# A nanobody against an acidic face of a bacterial sugar phosphate isomerase/epimerase

A glutamate projected from a helix of the target, a bacterial sugar phosphate isomerase/epimerase, where a row of carboxylates bordered a hydrophobic patch. A 122-residue nanobody was modelled over this site and mutated, each design being made from the best so far, the incumbent. The structures and binding effects described here are plausible, but all were computed and none measured.

Target sequence: MPKRKQMLHILKTPTDDLQRTFMYALSLGYSCLQIPLFEMEGEAPDYDELIDLIFDFDEVICWW

Starting nanobody: EVQLVESGGGLVQPGGSLRLSCAASGFIQSILRMGWFRQAPGQEREFVAWIRWFGSPPYYSDSAKGRFTISRDNAKNTVYLQMNSLKPEDTGVYFCAKSSLIYRRGDYYDSWGQGTQVTVSS

Structure prediction before any mutation:
Amino acid sequence: MPKRKQMLHILKTPTDDLQRTFMYALSLGYSCLQIPLFEMEGEAPDYDELIDLIFDFDEVICWW
Amino acid sequence: EVQLVESGGGLVQPGGSLRLSCAASGFIQSILRMGWFRQAPGQEREFVAWIRWFGSPPYYSDSAKGRFTISRDNAKNTVYLQMNSLKPEDTGVYFCAKSSLIYRRGDYYDSWGQGTQVTVSS
């Protein structure tokens, strides 16, 4: 099967219905991963792993 | 919300092999990594292996290295655990789990399957 392009969504805050609709539209045709940074409870993300993810994906969108 | 269903467990003789499967459904875009854990009767749940859904090589516990292989098929939303050279001490319920958090590499999981029994006995 042809490999789909990959899109990473980085979520700094909880999403509302409008944001989810827009995310859905942008994601059409992609394999997607959503990273909910807001669920980290104030602890810092593993930035080395985050950088690895960013370079592994074709498109990266940050939502705040 | 993600649902995880394990399968492929069974009874096997020492030295044998089994391949476990874990099928994910629901909000699969939240799957950063998948892991396998096991629990023997009267013991705490033990880490076996994890794999990132995108990129990166997998990671194994000391007891799994060299004998077990974790792999994934993203098209089928499925992760596998190939277990070779099985020993009686590998007996237990094997659980699949997923994490959406980029914190604490491989040590936090927010969704779990119901488990599949693996019994290694002569």

With each chain numbered sequentially, that glutamate was Glu49. It formed salt bridges with the binder's Arg33 in CDR1 and Arg52 in CDR2, while Ile102 of CDR3 lay against it and the neighbouring hydrophobic residues. Further along the site, the binder's Phe27, Gln29 and Phe54 met the target's strands.

## The tip of CDR3

The double mutation I102V/Y103I, in CDR3, was level with the starting design by the score. Valine kept the backbone hydrogen bond to target Asp46 and the packing against Ile35, Glu49 and Leu50, but no longer reached Pro45 or Leu53. Ile103 covered target Met40 and Glu43 as tyrosine had, and binder Arg104 gained a salt bridge to target Asp48. Gains may have offset losses, and the incumbent stayed.

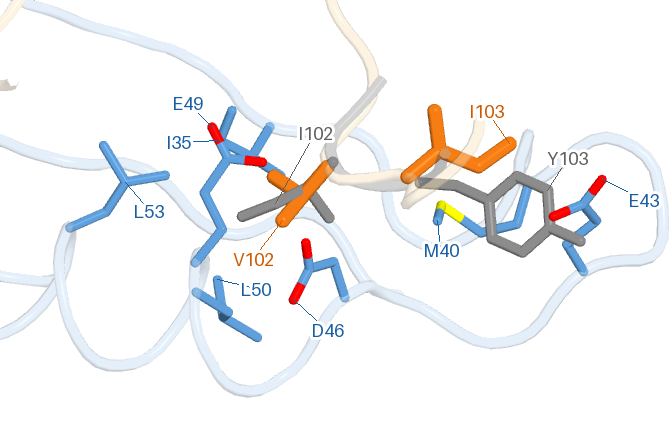
I102V/Y103I near target Ile35, Met40, Glu43 and Leu50, with old side chains gray, new ones orange and target residues blue. Each close-up shows one of several predicted models, with close polar atoms joined by dashes; the text follows the consensus of the predictions, so the two can differ.

I102K was expected to give a weaker binder. Isoleucine had rested among target Ile35, Leu50 and Leu53, whereas the lysine design could not be placed reliably. Although the site was acidic, this position probably lay too far into its nonpolar part to suit a charge.

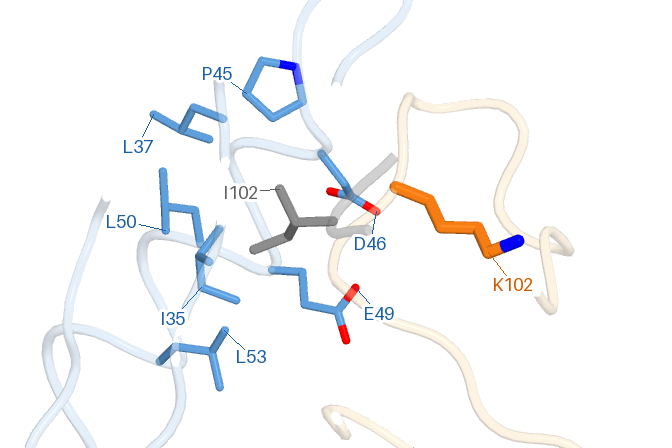
I102K amid target Ile35, Asp46, Glu49, Leu50 and Leu53.

## The arginines facing Glu49

In CDR2, R52N proved far inferior by the score. The arginine had lain along target Glu49 and Leu53 and formed salt bridges with Glu49 and Asp56. No dependable arrangement emerged with asparagine, which presumably lacked both the reach and the charge for that role.

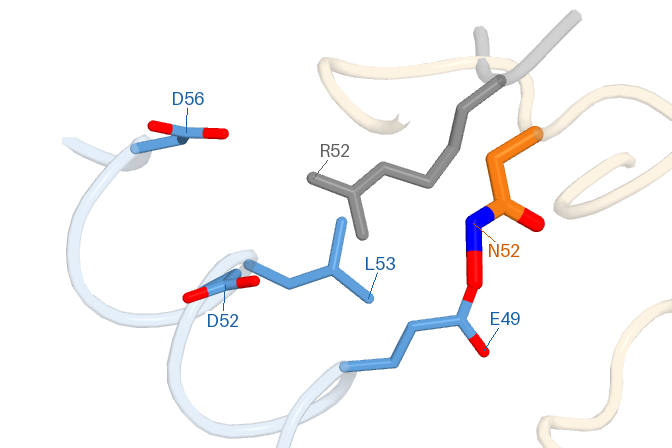
R52N opposite target Glu49, Asp52, Leu53 and Asp56.

A weaker binder was predicted for R33W in CDR1. The salt bridge to target Glu49 disappeared, and the indole only grazed that residue. A new hydrogen bond from binder Arg52 to the Glu49 backbone, and packing of binder Leu101 against target Pro36, apparently did not make up for the lost ion pair.

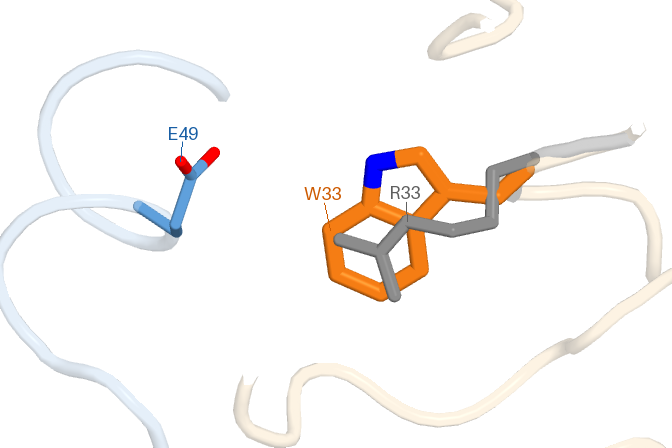
R33W beside target Glu49.

## CDR3 between the target's loop and hydrophobic patch

The CDR3 pair S99T/Y103S was superior by the score and became the incumbent. Neither side chain at 99 made a lasting target contact. At 103, aromatic packing against target Met40 and Glu43 gave way to a hydrogen bond with Glu43, and binder Arg104 gained a salt bridge to target Asp46. A small hydroxyl donor plausibly suited this acidic loop, but neither mutation was tested alone.

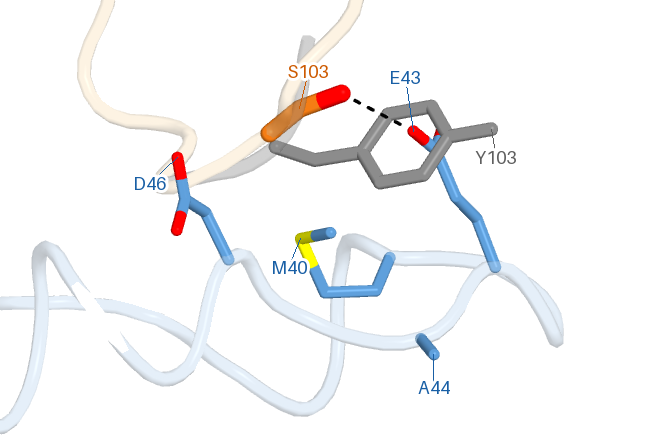
Y103S near target Met40, Glu43 and Asp46.

With I102P, the nanobody was expected to be a stronger binder, and the mutation was carried forward. Proline retained the contacts with target Ile35, Glu49 and Leu50 and the backbone hydrogen bond to Asp46, and also reached Leu37. Binder Leu101 picked up target Pro36, while binder Leu32 lost target Ile35. The ring may have held the loop in a favorable shape while keeping its surface nonpolar.

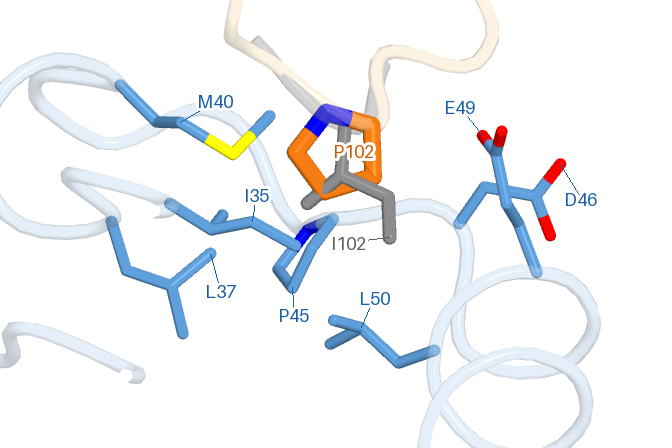
I102P among target Ile35, Leu37, Asp46, Glu49 and Leu50.

## The CDR2 edge near Asp56

G55R was inferior to the new incumbent by the score. Glycine had scarcely met target Asp56; arginine leaned against it without forming a salt bridge, and binder Arg52 lost its packing against target Leu53. The added bulk, or the loss of glycine's backbone freedom, may have disturbed CDR2.

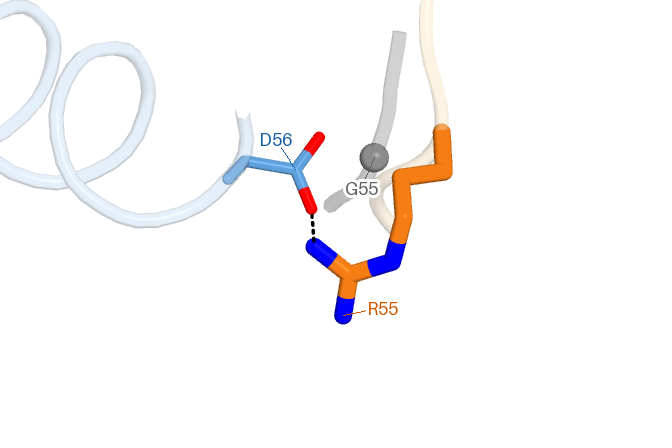
G55R next to target Asp56.

## The central stretch of CDR3

The design carrying L101G was expected to be a much weaker binder. Leucine had covered target Pro36, Glu39 and Met40, while glycine held no stable contact, although binder Leu32 regained target Ile35. The likely cost was the loss of buried nonpolar surface, perhaps compounded by a looser loop.

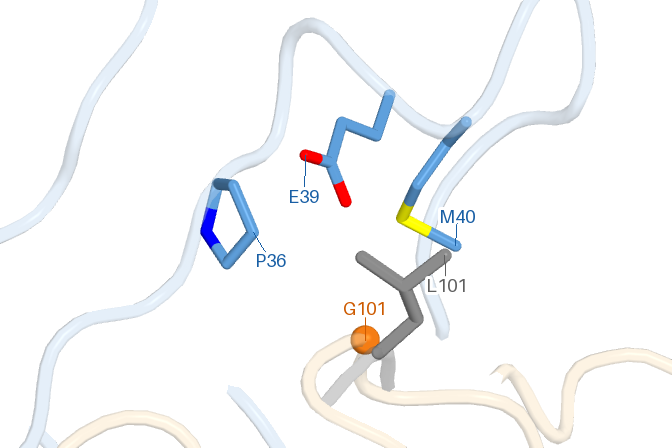
L101G facing target Pro36, Glu39 and Met40.

R104L left the score essentially unchanged and was not adopted. In this incumbent the arginine simply rested against target Asp46, and leucine did the same. The contact therefore seemed to depend more on the aliphatic part of the side chain than on its charge.

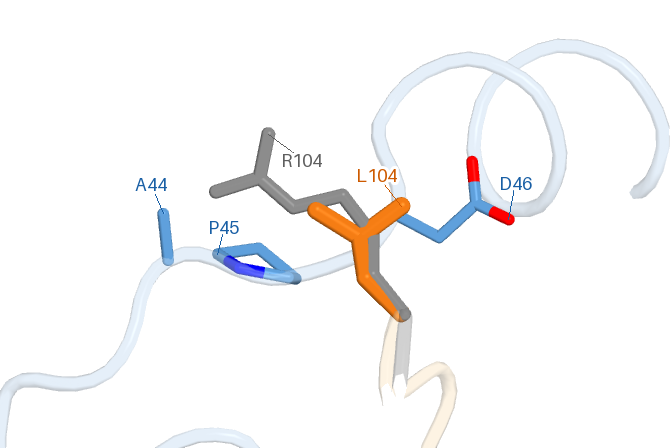
R104L alongside target Ala44, Pro45 and Asp46.

By the score, P102V/R104K was inferior. Lysine lay against target Asp46 as arginine had. Valine kept the backbone hydrogen bond but lost target Leu37, and binder Leu101 slipped off target Pro36, reversing the gains that had come with proline. Since position 104 had tolerated leucine, removing the proline was the likelier cause, though this design did not isolate it.

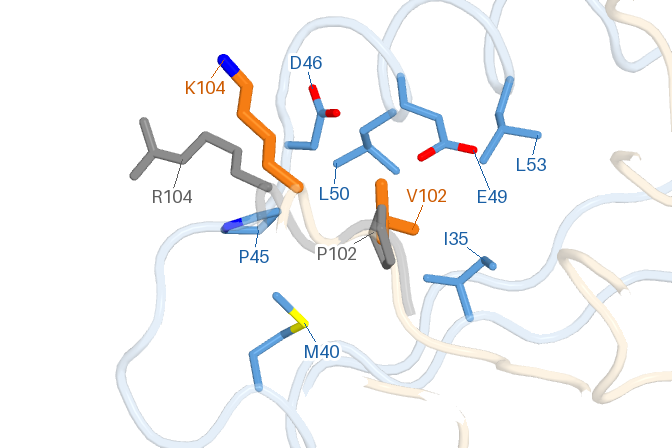
P102V/R104K with target Ile35, Asp46, Glu49 and Leu50.

## CDR1 over the strands and helix

L32F, in CDR1, gave a design expected to be a weaker binder. Leucine had touched target Leu33 and Leu53, and phenylalanine extended to Ile35 and Glu49 as well. Binder Pro102, however, lost its contact with Glu49, suggesting that the larger ring competed with CDR3 for space.

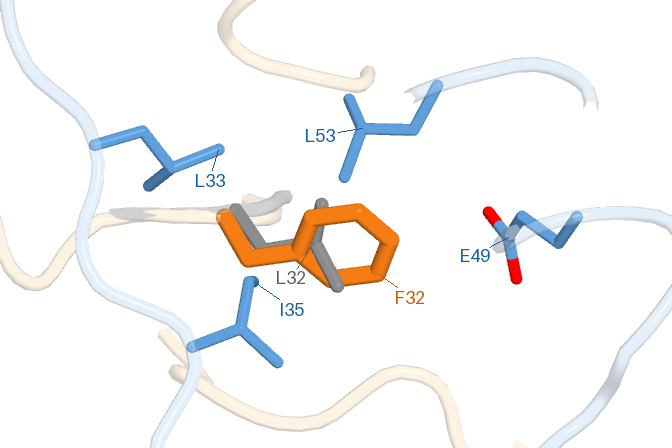
L32F against target Leu33, Ile35, Glu49 and Leu53.

The combination F27M/L32F also came out inferior by the score. Phe27 had lain on target Gln34, but methionine found no steady partner, and binder Gln29 now packed there. Phe32 again reached target Ile35 and Glu49, and binder Pro102 again lost Glu49. Methionine thus failed to rescue L32F, although its own effect remained uncertain.

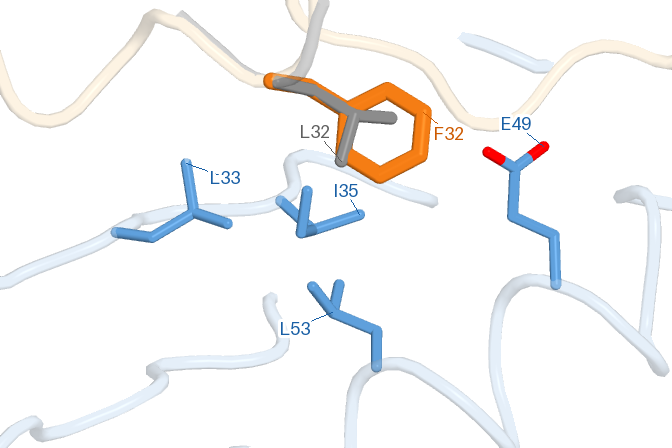
L32F from the double mutant, with target Leu33, Ile35, Glu49 and Leu53.

## Charge pairs at Glu49 and Glu43

R33Q/Y108R, spanning CDR1 and CDR3, was predicted to be a weaker binder. Tyr108 had made no lasting contact, whereas arginine packed against target Met40, hydrogen-bonded to its backbone and formed a salt bridge with Glu43. Binder Arg105 also paired with Glu43. Glutamine at 33, however, only brushed target Glu49, and binder Pro102 lost that residue too. The losses at Glu49 may have outweighed the gains on the loop.

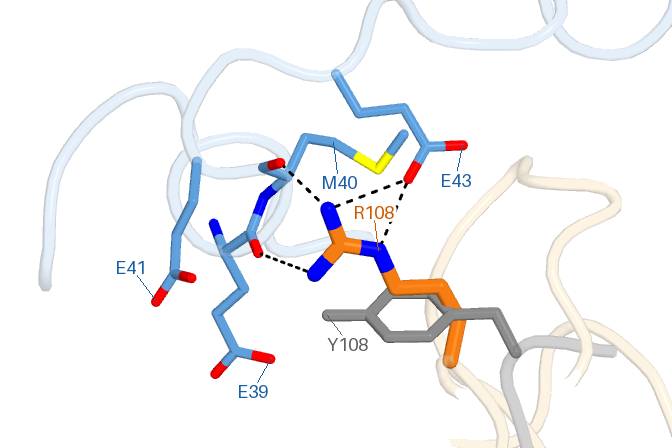
Y108R near target Glu39, Met40, Glu41 and Glu43.

R52K in CDR2 was inferior by the score, despite preserving the charge. Lysine still touched target Glu49 but lost both the salt bridge to it and the packing against Leu53. Together with the asparagine result, this suggested a need for arginine's length and its flat guanidinium group, which can engage a carboxylate while lying against a nonpolar neighbour.

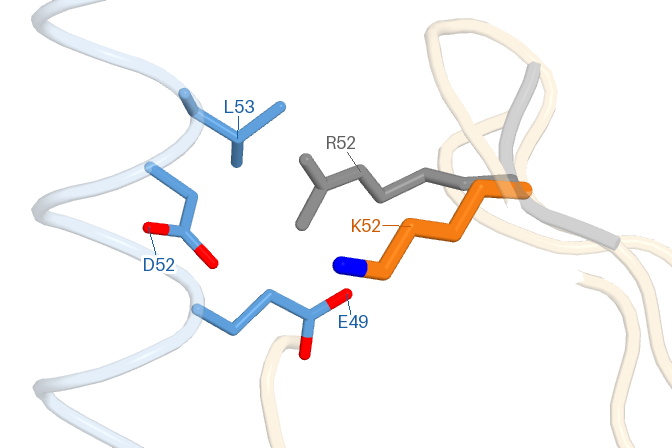
R52K opposite target Glu49, Asp52 and Leu53.

## The flanks of CDR2 and CDR3

P58A, at the end of CDR2, was superior by the score and joined the incumbent. Neither proline nor alanine held a contact with the target, so the contacts did not explain the gain. An indirect effect on the shape of the loop was possible.

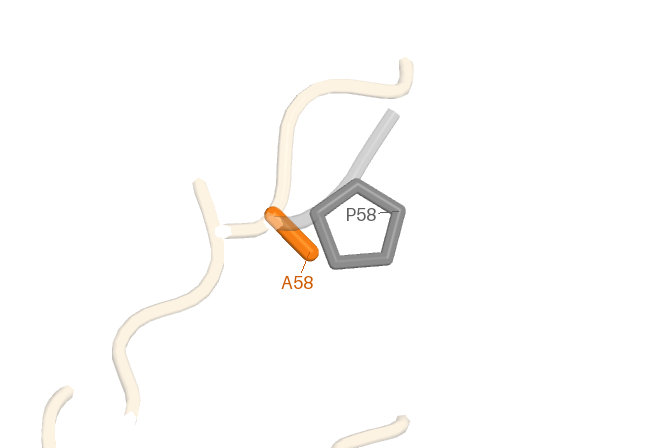
P58A, with no target residue close enough to be drawn.

The score hardly distinguished D107Y, in CDR3, from the incumbent, and aspartate was retained. Neither side chain engaged the target steadily. Removing a negative charge might seem useful against an acidic surface, but this one was probably too remote to matter.

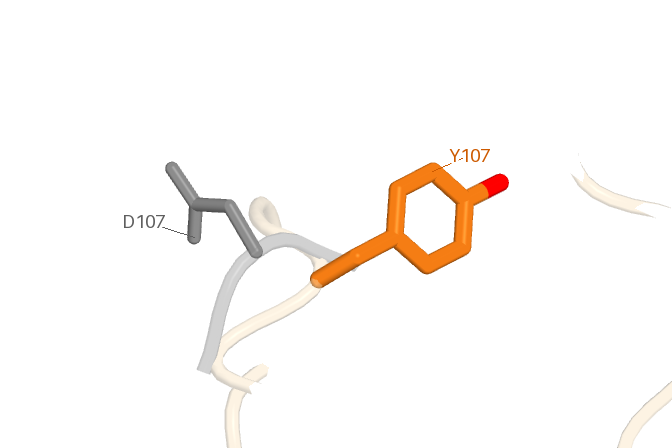
D107Y, with no target residue within drawing range.

## CDR1 opposite the acidic helix

For R33T, a much weaker binder was expected. Threonine lost the salt bridge to target Glu49 and made no stable contact in its place. The binder's Gln29 and Ser103 each lost a hydrogen bond, to target Gln34 and Glu43 respectively. Binder Arg52 left target Leu53, and binder Asp110 came near the like charge of target Glu39. Such scattered changes suggested that Arg33 helped to seat the whole nanobody.

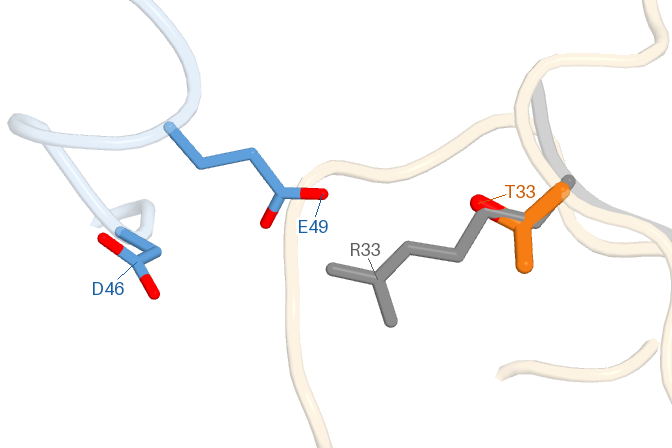
R33T near target Asp46 and Glu49.

## The assembled interface

The best design carried P58A/S99T/I102P/Y103S and was far superior to the starting nanobody by the score. Its interface was predicted with confidence.

Final nanobody: EVQLVESGGGLVQPGGSLRLSCAASGFIQSILRMGWFRQAPGQEREFVAWIRWFGSPAYYSDSAKGRFTISRDNAKNTVYLQMNSLKPEDTGVYFCAKTSLPSRRGDYYDSWGQGTQVTVSS

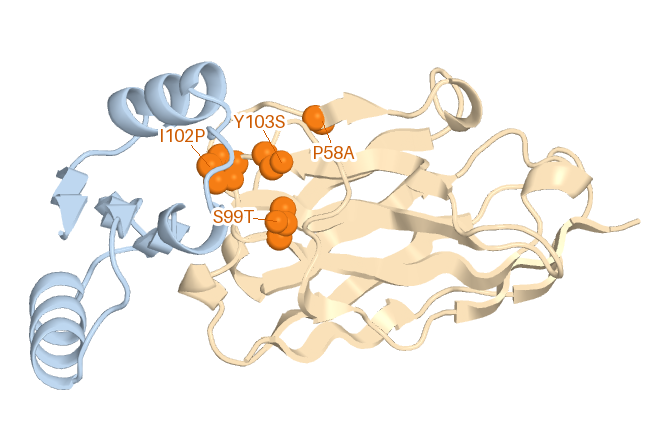
The final complex, with the target pale blue, the binder pale orange and the side chains that differ from the start as orange spheres.

The predictions favored a binder that surrounded compact nonpolar side chains with well-placed partners for the target's carboxylates. Arginine was preferred at binder positions 33 and 52, both paired with target Glu49. Leucine at 101 covered target Pro36, Glu39 and Met40, and proline at 102 fitted against target Ile35, Leu37 and Leu50 while its backbone bonded to Asp46. At binder position 32, leucine was preferred to phenylalanine.

Around this core, the binder's Ser103 offered a hydrogen bond to target Glu43, although its benefit was seen only together with Thr99. Positions 104 and 107 accepted uncharged replacements. The binder's Phe27, Gln29 and Phe54 still met the target's strands in the final model, but their individual contributions were never isolated.

The predictions disfavored replacing Arg33 or Arg52, the latter even with lysine, as well as placing a positive charge at 102, removing the side chain at 101 and adding bulk at 32 or 55. Extra contacts or extra positive charge did not improve predicted binding when they came at the expense of the existing contacts with target Glu49 and Leu53.